User: What surface does this 65-residue minibinder cover? Its target is a type II toxin-antitoxin system RelE/ParE family toxin from a Planctomycetota bacterium, or possibly one domain of it.

Target: MTTAYRLTPKAREGFHRIAFYVEERFGREVAERVVTDLENGFELLARNPDIGHRREDLTPDERVLFWSVGPTLIAYRSNPEWLEVLFVERGDIDWERLLTERLD

Starting binder: ELEIELKEVPDYKELRSIRDLLKERGIKSATVRYSDGEIRVERKGDYYVFRLLDSDESVENKVKV

Predicted structure:
């Protein structure tokens, strides 16, 4: 029972940036584990799109849900055919600004 | 200079391998093409800049050489 997910270019860039940041600071093996954890998170969300939470403090868009994997926050929304991963970023960034400038 | 074709958007391990190949061979630019977009790679000093190009969007990432 596998459901597809797709990362937007912005989500892909964020995911790549996090992976290479971890590689630089902690090495390739740690980066690979972080990548695996995030990919498992995407798969979990694809199978269970309702487990995420709304963050009305970050965006008024009711279709956008959030899920955390360690220090990383995933913003996503589901479609009938696949899960759309909108952003993948550290949870401590200015998400309100990010979503205001990039979600439209 | 270098052109690489992939079936789908590269993941971290594929990009890492591409960065390492470019560094090893002294290549300063590359284009990675896949089914729904491309990544253009250009060396800028101590970094490779990866520009992801999709339909109507582009985003950039810098990766240390």
């Amino acid at each position: 029972m596998t459901t597809a997910y797709r990362l937007t270019p912005k989500a892909r860039e964020g995911f790549h940036r996090i992976a290479f940041y971890v590689e630089e600071r902690f090495g390739r093996e740690v980066a690979e584990r972080v990548v695996t954890d995030l990919e498992n998170g995407f798969e979990l969300l694809a199978r269970n799109p309702d487990i995420g939470h709304r963050r009305e403090d970050l965006t008024p868009d009711e279709r956008v849900l959030f899920w955390s994997v360690g220090p990383t926050l995933i913003a996503y929304r589901s479609n009938p055919e696949w899960l759309e991963v909108l952003f993948v970023e550290r949870g401590d960034i200015d998400w309100e600004r990010l979503l205001t400038e990039r979600l439209d | 200079e270098l052109e690489i074709e992939l079936k789908e958007v590269p993941d971290y391990k594929e990009l890492r391998s591409i960065r390492d190949l470019l560094k090893e061979r002294g290549i300063k630019s590359a284009t990675v093409r896949y089914s729904d977009g491309e990544i253009r790679v250009e060396r800028k000093g101590d970094y490779y800049v990866f520009r992801l190009l999709d339909s109507d969007e582009s985003v950039e990432n810098k990766v240390k050489v």

Expert: It covers a helical face of the toxin, where Pro9, His16, Ala19, Phe20 and Val35 lie among charged residues such as Glu13, Glu23, Arg28, Glu32 and Glu39. The binder meets it mainly with helix 1 and strand 5. Every structure and every effect on binding here is computed, and none is measured.

User: What does I39M do? Binder Ile39, in strand 3, has no steady contact with the target.

Expert: Predicted affinity increases, and this variant becomes the working design. Met39 makes no steady target contact either. Elsewhere, binder Asn61 gains a hydrogen bond to the backbone of target Glu13, and binder Asp11 is no longer close to the like charge of target Glu39. Binder Pro10 loses its backbone hydrogen bond to target His16, and binder Leu52 leaves target Arg12. The effect may be indirect, since no contact at the mutated site explains it.

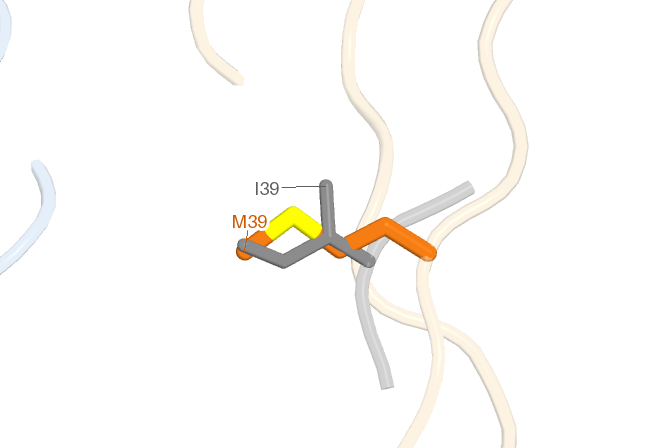
I39M, with no target residue near enough to draw; close-ups show the old side chain in gray, the new one in orange and target residues in blue. Only one of the repeated predictions is pictured each time, with dashes for its possible hydrogen bonds; a bond that most other predictions lack is treated as absent in the text.

User: And V59H? Binder Val59, in strand 5, rests against target Pro9 and Glu13.

Expert: Predicted affinity is far lower, and the variant has no reliable placement on the target. A small nonpolar side chain probably suits the proline ring better than a bulkier, polar imidazole does.

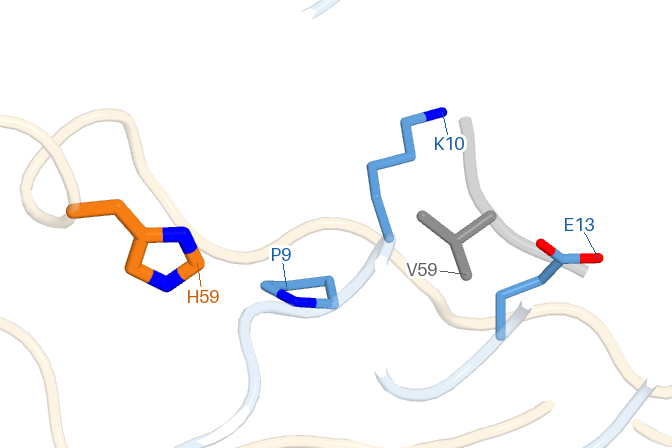
V59H, overlaid on the earlier design's pose, with target Pro9, Lys10 and Glu13.

User: Binder Tyr12, in helix 1, touches target Ala19, Phe20, Glu23, Ala31 and Val35, and hydrogen-bonds to Glu23. What happens with Y12F?

Expert: This variant is expected to be a much weaker binder, with no dependable pose. Phenylalanine keeps the ring and lacks only the hydroxyl, which suggests that the hydrogen bond to target Glu23 matters greatly.

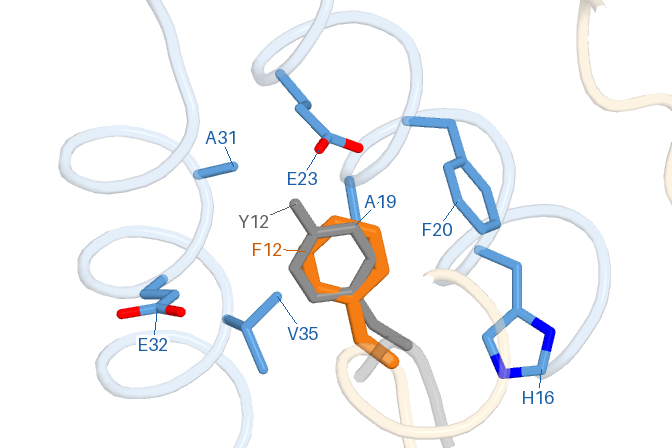
Y12F, with target His16, Ala19, Phe20, Glu23, Ala31, Glu32 and Val35.

User: How does L15A fare? Binder Leu15, also in helix 1, lies against target His16 and Phe20.

Expert: Predicted affinity decreases sharply, and how the variant would sit is uncertain. Alanine suits a helix, but its lone methyl group is probably too short to cover the two target rings.

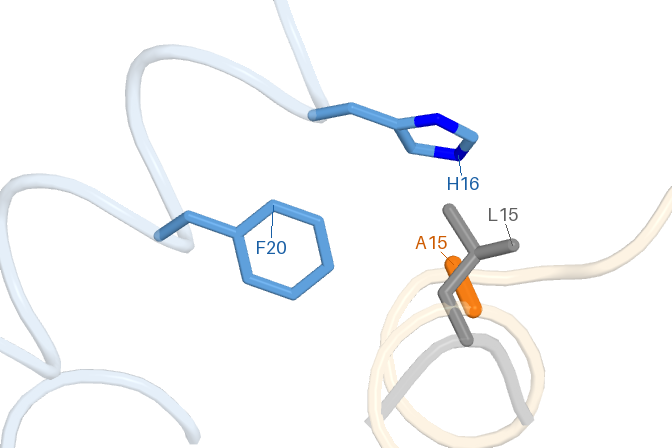
L15A, with target His16 and Phe20.

User: What about R16Y? Binder Arg16, in helix 1, touches target Phe20, Glu23 and Arg28. It forms a salt bridge with target Glu32, though it shares Arg28's positive charge.

Expert: Predicted affinity is much lower, and no convincing complex emerges. Tyrosine would remove the repulsion, but it cannot form the salt bridge, and its stiff ring may fit poorly where a flexible chain lies.

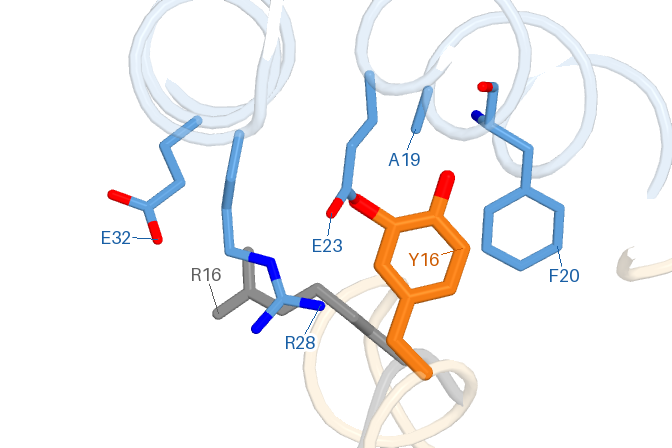
R16Y, with target Ala19, Phe20, Glu23, Arg28 and Glu32.

User: Binder Val63, in strand 5, contacts target Phe20. What comes of V63W?

Expert: The variant is expected to be a far weaker binder, and its position is unresolved. Aromatic rings can pair well, but tryptophan may be too large for the space beside target Phe20.

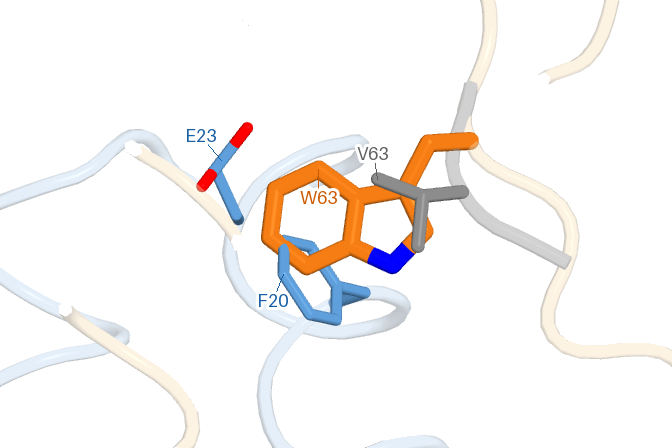
V63W, overlaid on the earlier design's pose, with target Phe20 and Glu23.

User: And D20N? Binder Asp20, in helix 1, makes a salt bridge with target Arg28.

Expert: There is a large decrease in predicted affinity, with no trustworthy pose. Asparagine has nearly the same shape, so the missing charge is the likely cause. That charge may also offset the repulsion between target Arg28 and binder Arg16 and Arg19.

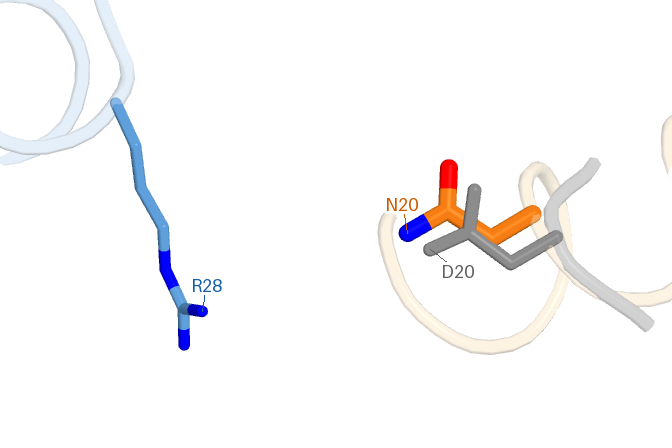
D20N, with target Arg28.

User: Binder Asn61, in strand 5, touches target Glu13 and hydrogen-bonds to its backbone. What does N61Y do?

Expert: Predicted affinity is lower. Tyr61 reaches target Glu13, His16 and Phe20 and hydrogen-bonds to His16. However, the backbone hydrogen bond is gone, and binder Arg16 loses contact with target Phe20. The wider reach apparently does not repay those losses.

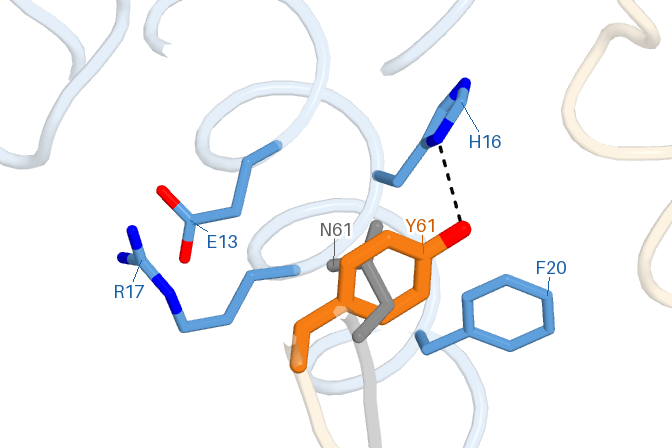
N61Y, with target Glu13, His16, Arg17 and Phe20.

User: What about Y12M? The binder's tyrosine here spans target Ala19, Phe20, Ala31 and Val35 while bonding to Glu23.

Expert: Predicted affinity decreases steeply, leaving no credible pose. Methionine is nonpolar but has neither the ring nor the hydroxyl. Together with Y12F, this suggests that nonpolar bulk alone is not enough here.

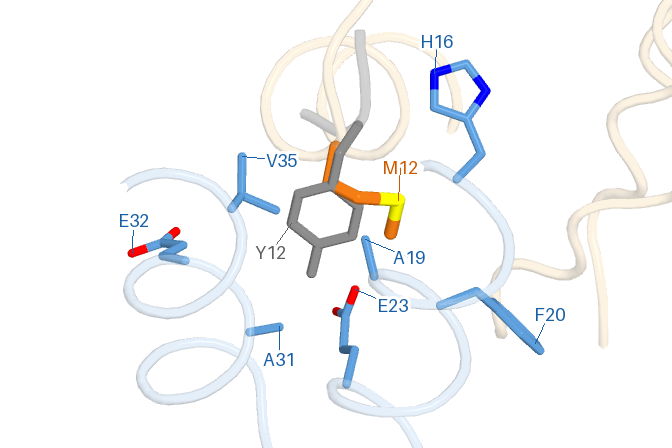
Y12M, with target His16, Ala19, Phe20, Glu23, Ala31, Glu32 and Val35.

User: Binder Arg19, in helix 1, forms a salt bridge with target Glu23 and sits near the like charge of target Arg28. How does R19Y turn out?

Expert: It is expected to be a much weaker binder, with no clear way of sitting on the target. As at binder position 16, the salt bridge seems to be worth more than relief from the nearby positive charge, though the ring's shape could also contribute.

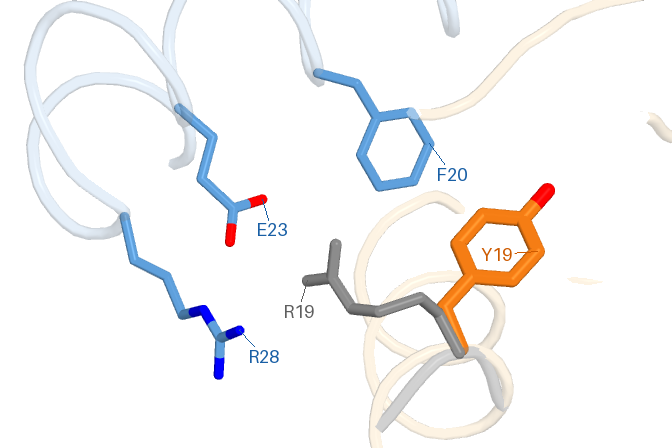
R19Y, with target Phe20, Glu23 and Arg28.

User: And K13R? Binder Lys13, in helix 1, leans against target Glu32.

Expert: Predicted affinity is higher, so K13R joins I39M in the working design. Arg13 keeps that contact and forms salt bridges with both target Glu32 and Glu39. Its longer reach and broad guanidinium group probably let it engage both acids. The gain comes even though binder Asp11 is again near the like charge of target Glu39.

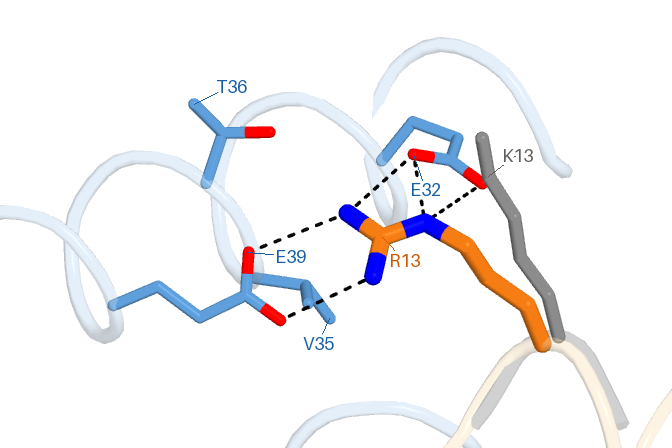
K13R, with target Glu32, Val35, Thr36 and Glu39.

User: What happens with L15K, where the binder's leucine contacts target His16 and Phe20?

Expert: This variant is expected to be a stronger binder, and it becomes the working design. Lys15 still lies against both rings and adds a hydrogen bond to target His16. Its long carbon chain likely supplies the cover that alanine cannot, while ending in a polar group.

Other changes may contribute. Binder Tyr47 gains a hydrogen bond to target Glu24, and the like-charge pairing of binder Asp11 with target Glu39 disappears, although binder Tyr12 loses touch with target Ala31.

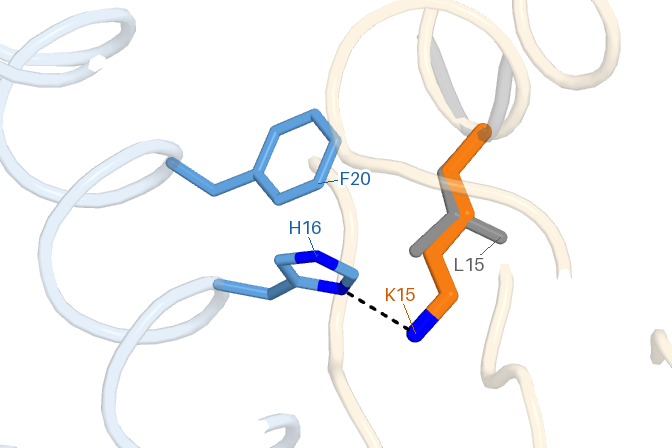
L15K, with target His16 and Phe20.

User: Binder Arg13 now rests on target Glu32 and forms salt bridges with it and Glu39. What does R13V do?

Expert: Predicted affinity is far lower. Val13 has no steady target contact, and the binder shifts. The salt bridge from binder Asp20 to target Arg28 breaks, binder Arg16 leaves target Glu23, and binder Val59 leaves target Pro9. A short, uncharged side chain probably cannot anchor the helix to the two acids.

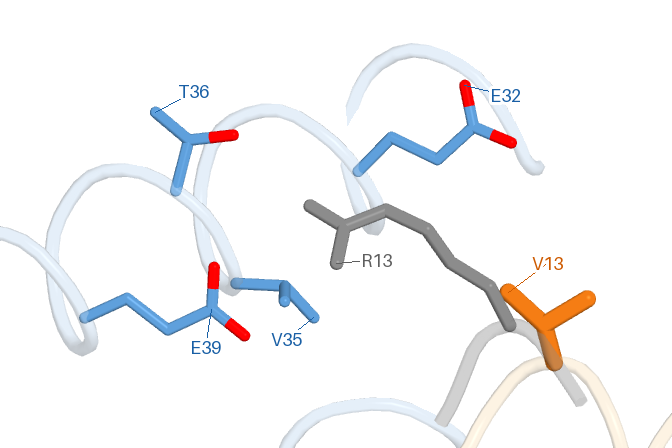
R13V, with target Glu32, Val35, Thr36 and Glu39.

User: And V63A, at the binder valine that touches target Phe20?

Expert: Predicted affinity decreases. Ala63 still reaches target Phe20, and binder Tyr12 gains contact with target His16. But binder Arg16 comes away from target Phe20 and Glu23, and binder Val59 from target Pro9. Taken with V63W, this suggests that a medium-sized side chain seats the binder best.

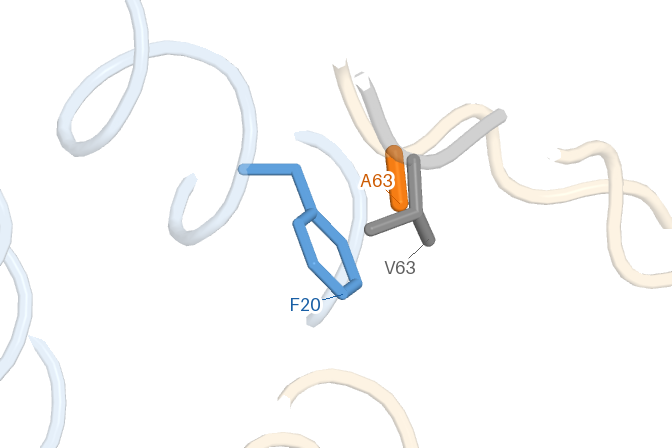
V63A, with target Phe20.

User: Binder Asp11, in the loop before helix 1, only grazes target His16. How does D11E fare?

Expert: The variant is expected to be a far weaker binder, and its placement is in doubt. The mutation keeps the charge and adds just one methylene, and so faint a contact does not explain the result. Aspartate often stabilizes the start of a helix, so a structural role is possible.

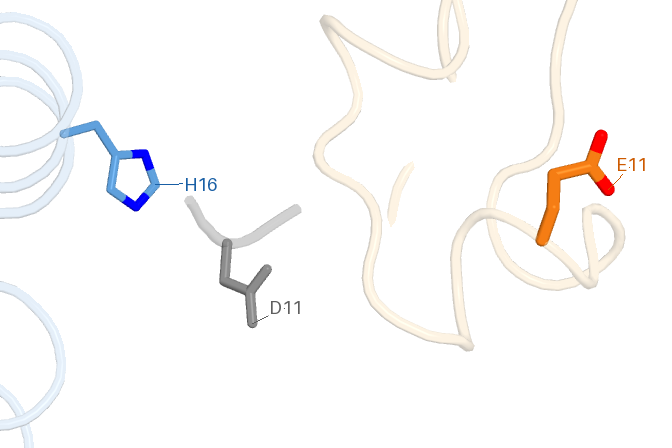
D11E, overlaid on the earlier design's pose, with target His16.

User: What about R13Q? The binder's arginine here touches target Glu32 and pairs with both Glu32 and Glu39.

Expert: Predicted affinity is much lower. Gln13 keeps only a hydrogen bond to target Glu32. Binder Arg16 trades its salt bridge with target Glu32 for one with Glu23, and binder Lys15 gains one with target Glu13. Binder Arg19 is no longer near target Arg28, but binder Asp20 loses its salt bridge to that residue. As with valine, losing the positive charge at position 13 seems to unsettle the wider network.

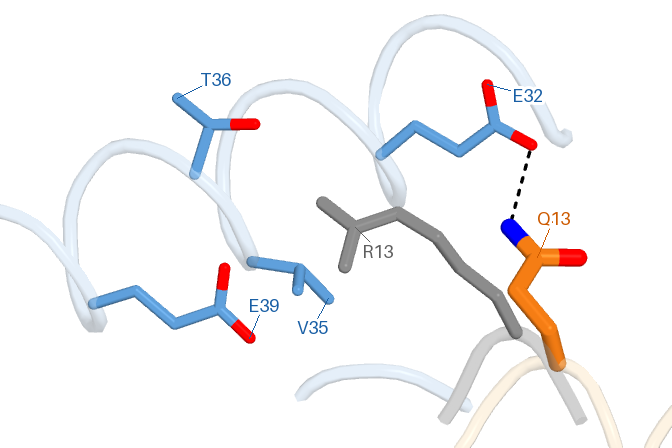
R13Q, with target Glu32, Val35, Thr36 and Glu39.

User: Which design comes out best overall?

Expert: The working design with I39M+K13R+L15K. Its predicted affinity is far higher than the starting binder's, and its interface is modelled with confidence.

Final binder: ELEIELKEVPDYREKRSIRDLLKERGIKSATVRYSDGEMRVERKGDYYVFRLLDSDESVENKVKV

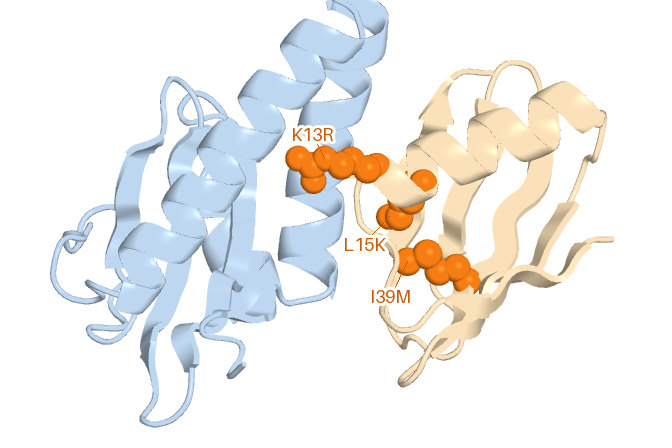
The whole final complex, with the target in pale blue, the binder in pale orange and the side chains that differ from the start as orange spheres.

User: So what does this target want from a binder?

Expert: The predictions favor a helix that covers target Phe20 and matches the charges around it. Binder position 12 calls for tyrosine, with its ring against target Ala19, Phe20 and Val35 and its hydroxyl available to Glu23. Position 15 favors a long side chain across target His16 and Phe20, ideally with lysine's polar tip. Binder arginines at 13, 16 and 19 serve target Glu32, Glu39 and Glu23, while binder Asp20 pairs with target Arg28.

Along strand 5, the predictions favor compact side chains: binder Val59 against target Pro9, binder Asn61 bonding to the backbone of target Glu13, and binder Val63 beside target Phe20. They also favor keeping binder Asp11 and Met39, for reasons the contacts leave unclear.

They argue against neutralizing the helix's salt bridges, removing the hydroxyl of binder Tyr12, trimming binder positions 15 or 63 to alanine, or placing bulky rings at binder positions 59, 61 or 63.